# Reading the interface of a phosphodiesterase minibinder

The starting design is a helical minibinder of 63 residues with no reliably predicted position on its target, an RNA 2',3'-cyclic phosphodiesterase from Gammaproteobacteria. All structures and binding effects here are computed, not measured.

Target sequence: MLRLFVGIELPESVRQALSLVREEHPAARWHGPEQLHLTLNFIGSVAPQVAEQMARALEAAPGPAFALQVEGVGYFGSPEQPRIFWAGVAESSPLRVLQRNLETRLLPLGLMPDERPYAPHITLARVRQGIPLQAWLQRYAQLSLPAFPVEHICLYVSRGGAQSVHYEVLQRFALV

Starting binder: MDFGKMSDEEFKKLIKELRHAWYIDVDLTEEVEEIFEKMYEYFKKRGNKEFLRLIKRYYGRNL

Predicted starting complex, target first:
Amino acid sequence: MLRLFVGIELPESVRQALSLVREEHPAARWHGPEQLHLTLNFIGSVAPQVAEQMARALEAAPGPAFALQVEGVGYFGSPEQPRIFWAGVAESSPLRVLQRNLETRLLPLGLMPDERPYAPHITLARVRQGIPLQAWLQRYAQLSLPAFPVEHICLYVSRGGAQSVHYEVLQRFALV
Amino acid sequence: MDFGKMSDEEFKKLIKELRHAWYIDVDLTEEVEEIFEKMYEYFKKRGNKEFLRLIKRYYGRNL
Repeated sequence: MLRLFVGIELPESVRQALSLVREEHPAARWHGPEQLHLTLNFIGSVAPQVAEQMARALEAAPGPAFALQVEGVGYFGSPEQPRIFWAGVAESSPLRVLQRNLETRLLPLGLMPDERPYAPHITLARVRQGIPLQAWLQRYAQLSLPAFPVEHICLYVSRGGAQSVHYEVLQRFALV
Repeated sequence: MDFGKMSDEEFKKLIKELRHAWYIDVDLTEEVEEIFEKMYEYFKKRGNKEFLRLIKRYYGRNL
């Protein structure tokens, strides 16, 4: 079984800039630069034969290249039990169109999309109760990085256990 | 998680929240899959076709 997702890999300059918002705390486990990505479609665990079918479905260019800008921060979870700290992106119609196009291609291959609207984000840390949520949000509320070109997307496999996780690029697919 | 103490509505809510957890955090995939698999076996032993279909809709690939 392979745990798959489709996403956008970030340029090194963006990975380095995002690593600077890291604040060590016992209630936080921060992603390293190599773990940073923007998810387009979560696929989940599939057999290797299904992974090959999905990769083939992505070979035709899934859309045009576009610019993306990291902007702002947020969290998932409740204020009492935060779970994820993330960096956001500026609103992008090309991003939303790309995500929907990929969803449509992957549906016949068994993709189960979330009923909730797509919420683009870059996971920075897994967090637990006790993290100083409001202080972190206020400190980085004005995060804004230079825009960067998105010229390809990635099919990722998620590997690793409870101690660590690694995201390996199985295949890259050019945008036009 | 004690499945024997849950109502049908609690099961439906759990299934939706487990699917959403995959969406926002790929690191929870193994944990979410284990819960789905255990829930599938629970309803399979009871012959509950409605919940088996619902679990397959959200998890689907290897059940």

Each candidate mutates the incumbent, the best design so far. Residues belong to the binder unless identified as the target's.

## 1. H20A/I24W

Both residues lie in helix 1, without established partners. True or false: H20A/I24W weakens predicted binding.

True. Trading an imidazole for a methyl and adding an indole leaves the binder unplaced, so contacts cannot explain the decline.

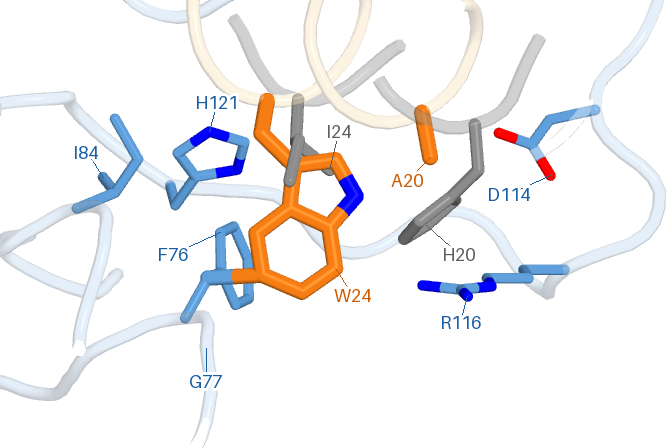
H20A/I24W near target F76, R116 and H121, with old side chains gray, new ones orange and target residues blue. Throughout, dashed lines are the polar contacts of just the one model drawn; some don't hold up in repeat predictions, and the text doesn't count them.

## 2. I24W/V26P/E30K

V26 and E30, in helix 2, likewise have no known partners. What happens to binding with I24W/V26P/E30K?

It is predicted to weaken. The placement stays uncertain, and no single mutation can be blamed.

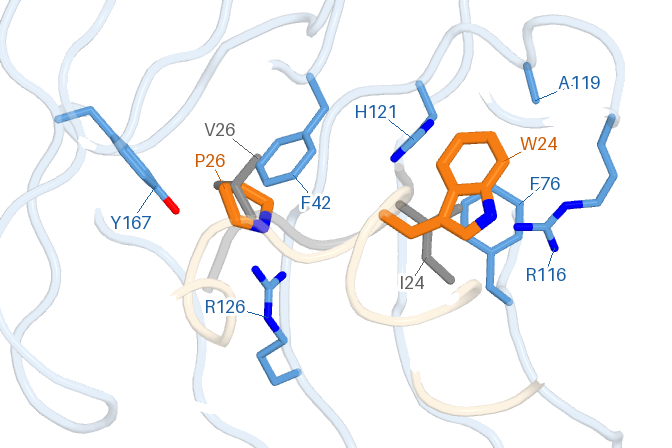
I24W/V26P near target F42, F76 and H121.

## 3. D25R/D27T

Loop residue D25 and helix 2 residue D27 are acids without assigned contacts. Is D25R/D27T predicted to strengthen or weaken binding?

To weaken it. The segment becomes more positive, but no dependable interface emerges to explain the result.

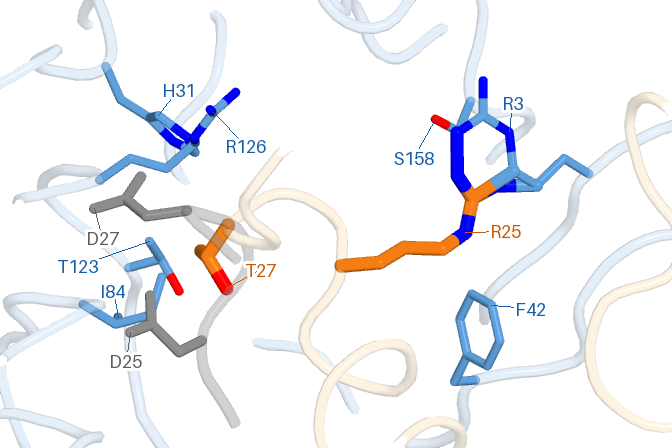
D25R/D27T near target F42 and R126, with the old binder overlaid on the new pose.

## 4. Y23V/V26P/D27G

These residues flank the loop between helices 1 and 2, still without defined partners. True or false: Y23V/V26P/D27G makes a weaker binder.

False: predicted binding strengthens, and this becomes the incumbent. The binder now docks, with V23 against target F42 and D114, and P26 against target F5 and F42. The G27 backbone hydrogen-bonds to target R126 and Y167. Compact nonpolar side chains plausibly suit this aromatic patch, though proline did not suffice in candidate 2.

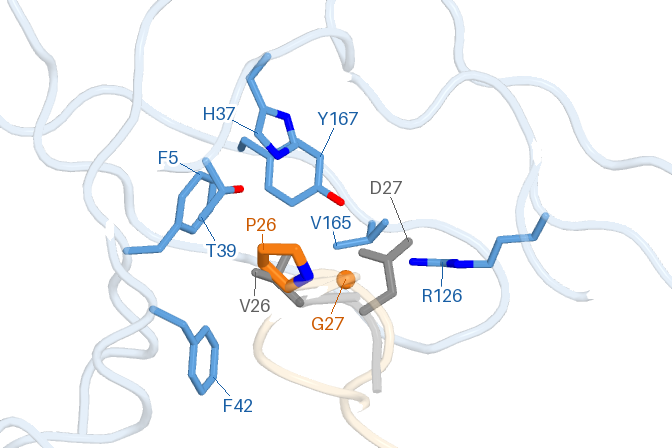
V26P/D27G near target F5, F42, R126 and Y167.

## 5. E17F/E33P/R57H

E17 in helix 1 grazes target R116, E33 in helix 2 grazes target R3 and S45, and R57 in helix 3 rests on target M112. How does binding respond to E17F/E33P/R57H?

Predicted binding falls sharply, and the docking becomes uncertain. Proline, which lacks a backbone NH, may disrupt helix 2, but its effect is not isolated.

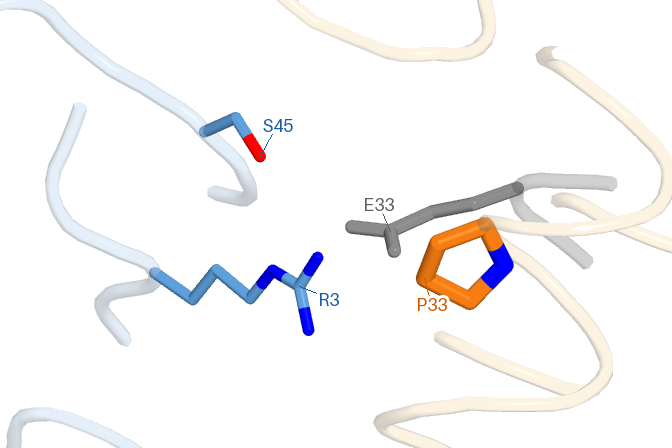
E33P near target R3 and S45.

## 6. R57F/Y58L

Both helix 3 residues lean on target M112. Should R57F/Y58L strengthen or weaken binding?

It is predicted to weaken it, and the binder has no clear placement. Simply offering hydrophobic groups to the methionine appears insufficient.

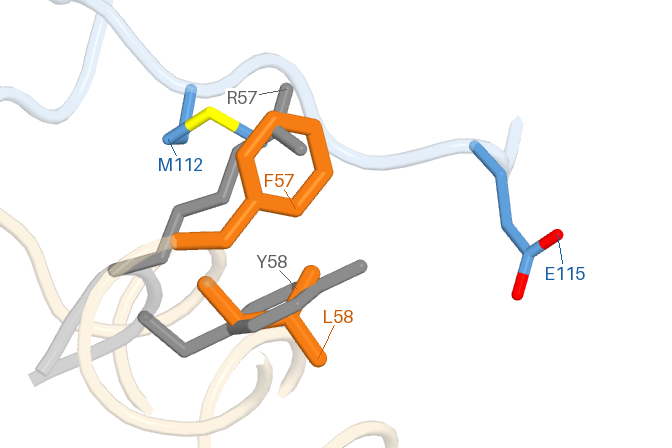
R57F/Y58L near target M112 and E115.

## 7. E17W/D25N/L28Q

D25 touches target I84 and forms a salt bridge with target R126. E17 and helix 2's L28 brush target R116 and R126, respectively. True or false: E17W/D25N/L28Q weakens predicted binding.

True, and greatly. No reliable docking remains. Neutral asparagine cannot keep the salt bridge, a plausible cost, although the other mutations may contribute.

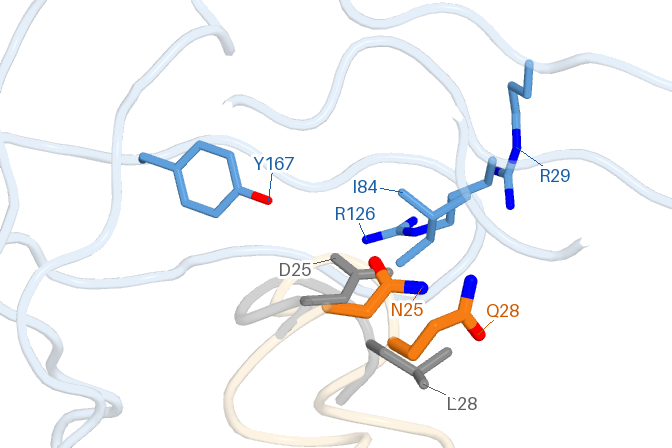
D25N/L28Q overlaid on the incumbent's pose, near target I84 and R126.

## 8. I24D/F51L

I24 lies against target F76, I84 and H121, with a backbone hydrogen bond to the last. F51 in helix 3 has no lasting target contact. What happens with I24D/F51L?

Predicted binding improves, and both mutations carry forward. D24 retains the target F76 contact and the backbone bond, adding salt bridges to target R83 and R116. Charge pairing is the likely gain, though L51, off the interface, is not tested alone. Meanwhile, H20 shifts its hydrogen bond from target D114 to E115, and K16 and R19 release target E115 and I43, respectively.

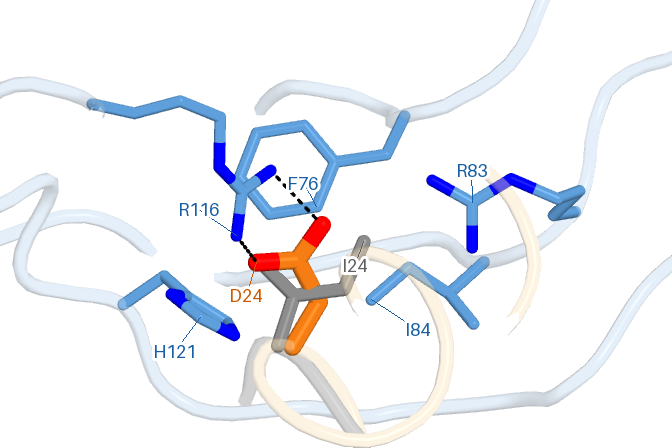
I24D near target F76, R83, R116 and H121.

## 9. L14K/E33D

L14 in helix 1 has no regular target partner, while E33 now pairs with target R3 and hydrogen-bonds to target S45. Is L14K/E33D predicted to strengthen or weaken binding?

To strengthen it, giving a new incumbent. K14 stays off the interface. The shorter D33 keeps only the salt bridge, and T29 gains a hydrogen bond to the target G160 backbone. Helix 2 may sit better, but the credit cannot be divided.

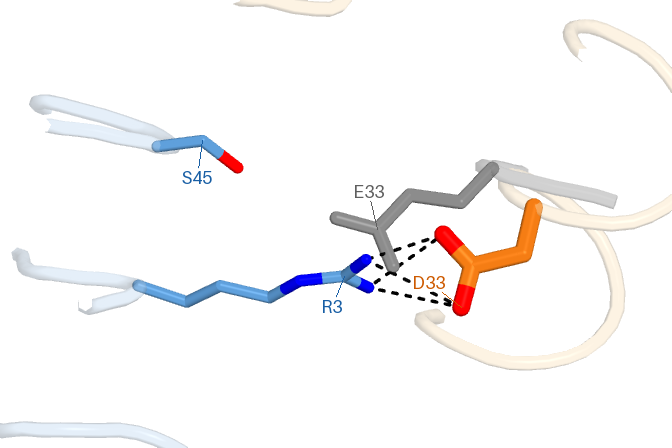
E33D near target R3 and S45.

## 10. A21L/D24W/D33E

A21 in helix 1 has no steady partner, D24 engages target F76, R116 and H121, and D33 pairs with target R3. True or false: A21L/D24W/D33E makes a weaker binder.

True: predicted binding is far weaker. Yet L21 reaches target R83, W24 adds contacts with target I84 and T123, and E33 keeps its salt bridge. These apparently cannot repay the loss of D24's charge pairing and of hydrogen bonds from H20 and T29.

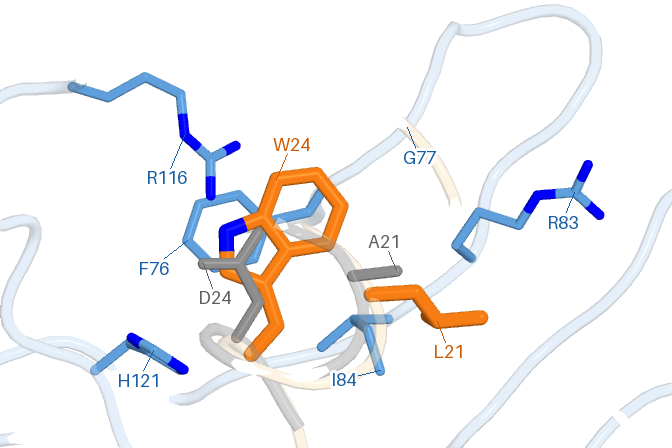
A21L/D24W near target F76, R83, I84 and R116.

## 11. H20A/D24W/E30K

H20 hydrogen-bonds to target E115 and R116, D24 pairs with target R116, and E30 skims target G161 and A162. What does H20A/D24W/E30K do to binding?

Modelled binding gets much weaker, with no settled placement. Removing two polar side chains near target R116 is a likely cause.

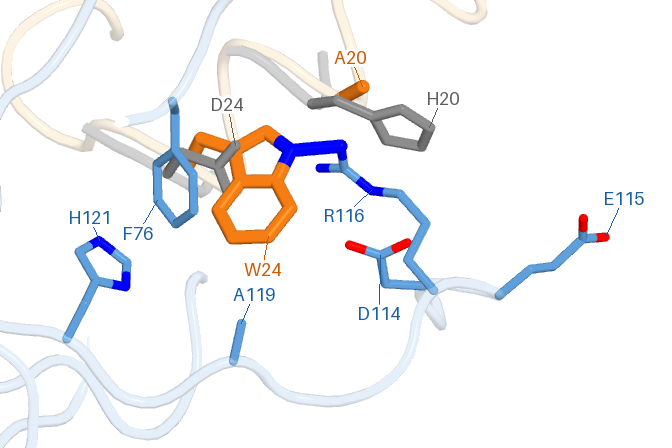
H20A/D24W near target F76, E115 and R116.

## 12. W22M/T29A/E30K

W22 in helix 1 covers target F42 and G44. In helix 2, T29 touches target R3 and bonds to the target G160 backbone, while E30 skims the same target loop. Will W22M/T29A/E30K strengthen or weaken binding?

It is predicted to strengthen it, and this becomes the incumbent. M22 and A29 meet target F42, K30 lies along target R3, L28 rests on target R126, and E31 engages target G161 and A162. H20 and G27 lose backbone bonds to target R116 and R126, respectively. Less bulk around the target phenylalanine may let helix 2 settle.

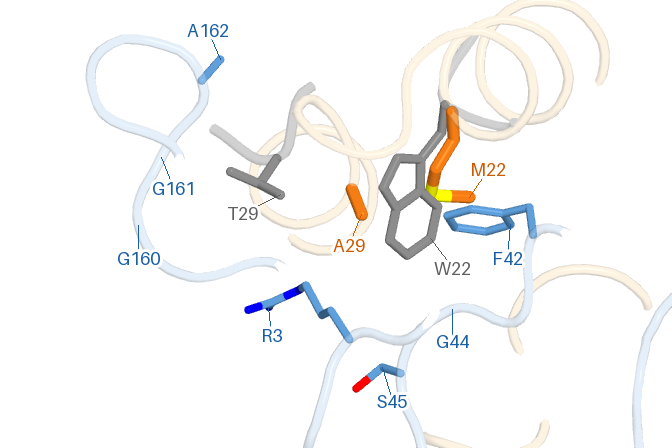
W22M/T29A near target R3, F42 and G160.

## 13. R19F/M22T/G27Y

R19 in helix 1 and M22 both touch target F42. R19 also hydrogen-bonds to the target M112 backbone, and the G27 backbone to target Y167. True or false: R19F/M22T/G27Y weakens predicted binding.

True, by a wide margin, and the docking is no longer clear. Phenylalanine cannot replace arginine's hydrogen bond, and tyrosine may crowd the space where glycine fits.

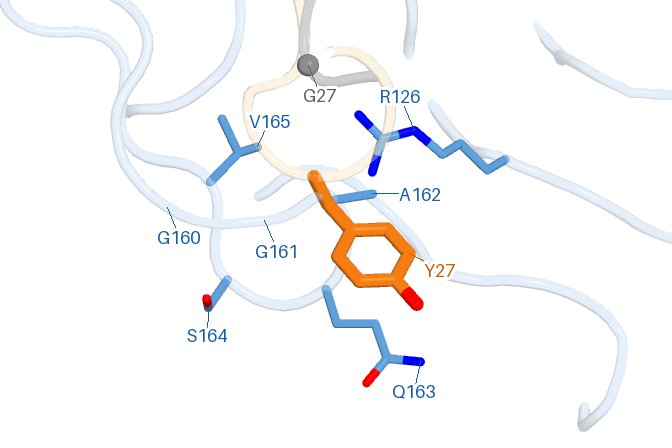
G27Y overlaid on the incumbent's pose, near target R126, G161 and V165.

## 14. H20Y/D24Y

H20 hydrogen-bonds to target E115, and D24 bridges target R83 and R116. What happens if we choose H20Y/D24Y?

Predicted binding drops steeply. Y20 touches target R116 but loses the bond to target E115, and V23 leaves target D114. Y24 hydrogen-bonds to target R116, probably a poor substitute for salt bridges.

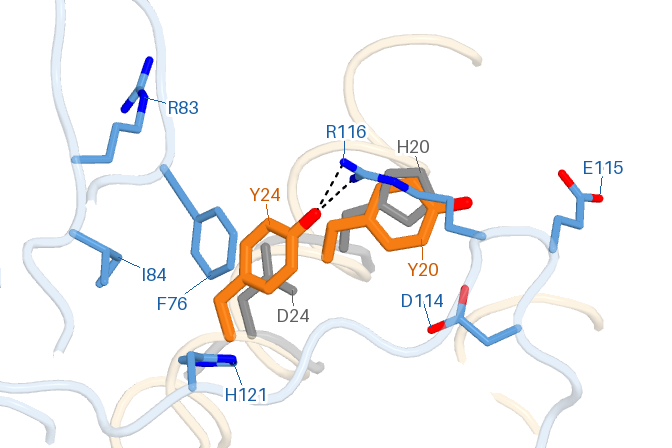
H20Y/D24Y near target R83, E115 and R116.

## 15. R19E/A29L

Both residues contact target F42, and R19 bonds to the target M112 backbone. Is R19E/A29L expected to strengthen or weaken binding?

To weaken it severely, leaving the placement unresolved. Glutamate cannot donate arginine's hydrogen bond, and leucine may overfill alanine's space.

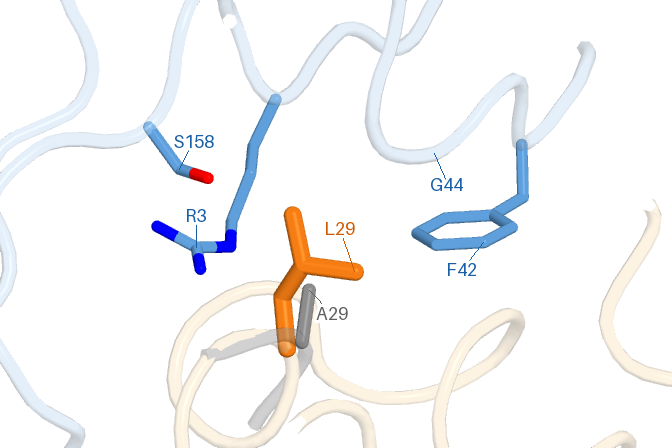
A29L overlaid on the incumbent's pose, near target R3 and F42.

## 16. M22L/E31T/K56M

M22 touches target F42. E31 in helix 2 lies against target G161 and A162, bonding to the latter's backbone, while K56 in helix 3 has no steady partner. True or false: M22L/E31T/K56M makes a weaker binder.

True: computed binding is much weaker. L22 still meets target F42, but T31 scarcely reaches target A162, and A29 shifts from target F42 to R3. Losing hold of the target loop may outweigh new contacts, such as P26 with target T39.

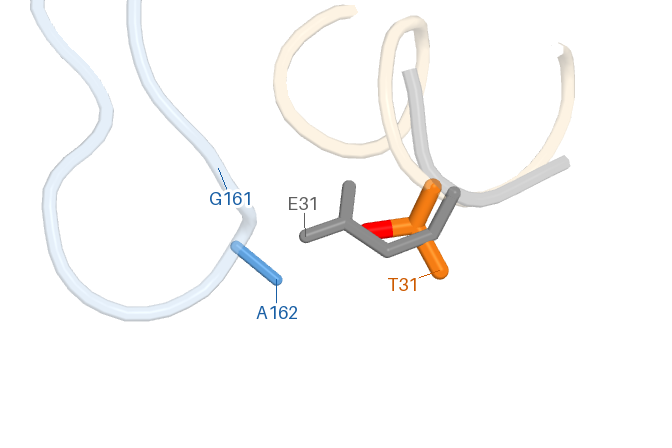
E31T near target G161 and A162.

## 17. H20W/M22L/A29E

H20 engages target E115 and R116, while M22 and A29 flank target F42. How does binding change with H20W/M22L/A29E?

It is predicted to become far weaker, with no trustworthy docking. A bulky indole at a polar site and an acid beside an aromatic ring are both plausible causes.

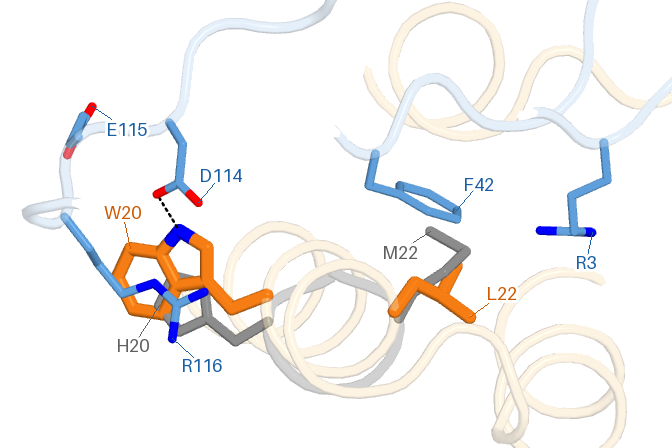
H20W/M22L near target F42, E115 and R116.

## 18. K30E/N62S

K30 rests against target R3, and N62 in helix 3 against target M1. Is K30E/N62S predicted to strengthen or weaken binding?

To weaken it. E30 touches target R3 but forms no salt bridge despite the opposite charge, and S62 hardly reaches target M1. That reduced packing may matter, though neither mutation is isolated.

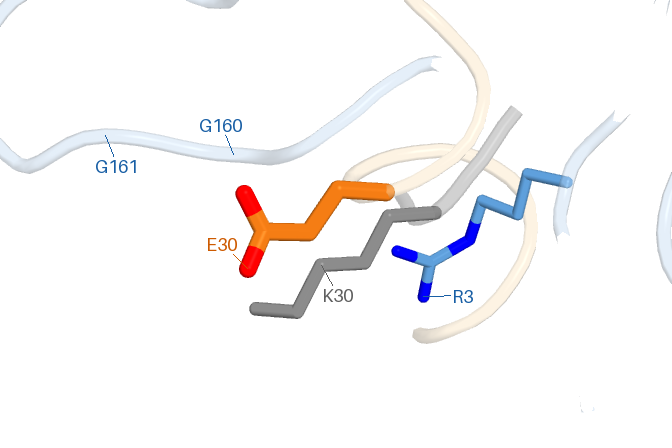
K30E near target R3, G160 and G161.

## What the predictions favor

Candidate 12 is the best design, with far better predicted binding than the start. It carries L14K/W22M/Y23V/I24D/V26P/D27G/T29A/E30K/E33D/F51L.

Final binder: MDFGKMSDEEFKKKIKELRHAMVDDPGLAKEVDEIFEKMYEYFKKRGNKELLRLIKRYYGRNL

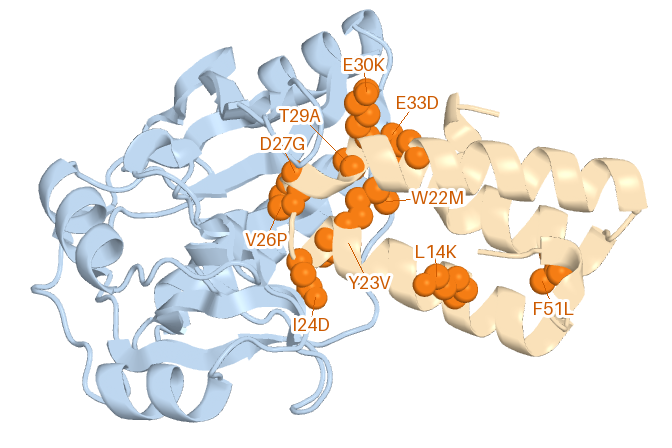
The final complex, with the target pale blue, the binder pale orange and mutated side chains as orange spheres.

Because mutations come in groups, preferences at single positions are inferences. The predictions favor modest nonpolar side chains around target F42, supplied by M22, V23, P26 and A29, with G27 presenting its backbone to target Y167. Acids surround this patch: D24 pairs with target R83 and R116, D25 with target R126, and D33 with target R3. Hydrogen-bonding side chains hold the edges, with R19 reaching target M112, H20 target E115, E31 target A162, and R61 target S45 and G110.

The predictions disfavor combinations that put large aromatics at binder positions 20, 24 or 27, remove the charges at 19, 24, 25 or 31, place leucine or glutamate at 29, or introduce proline at 33.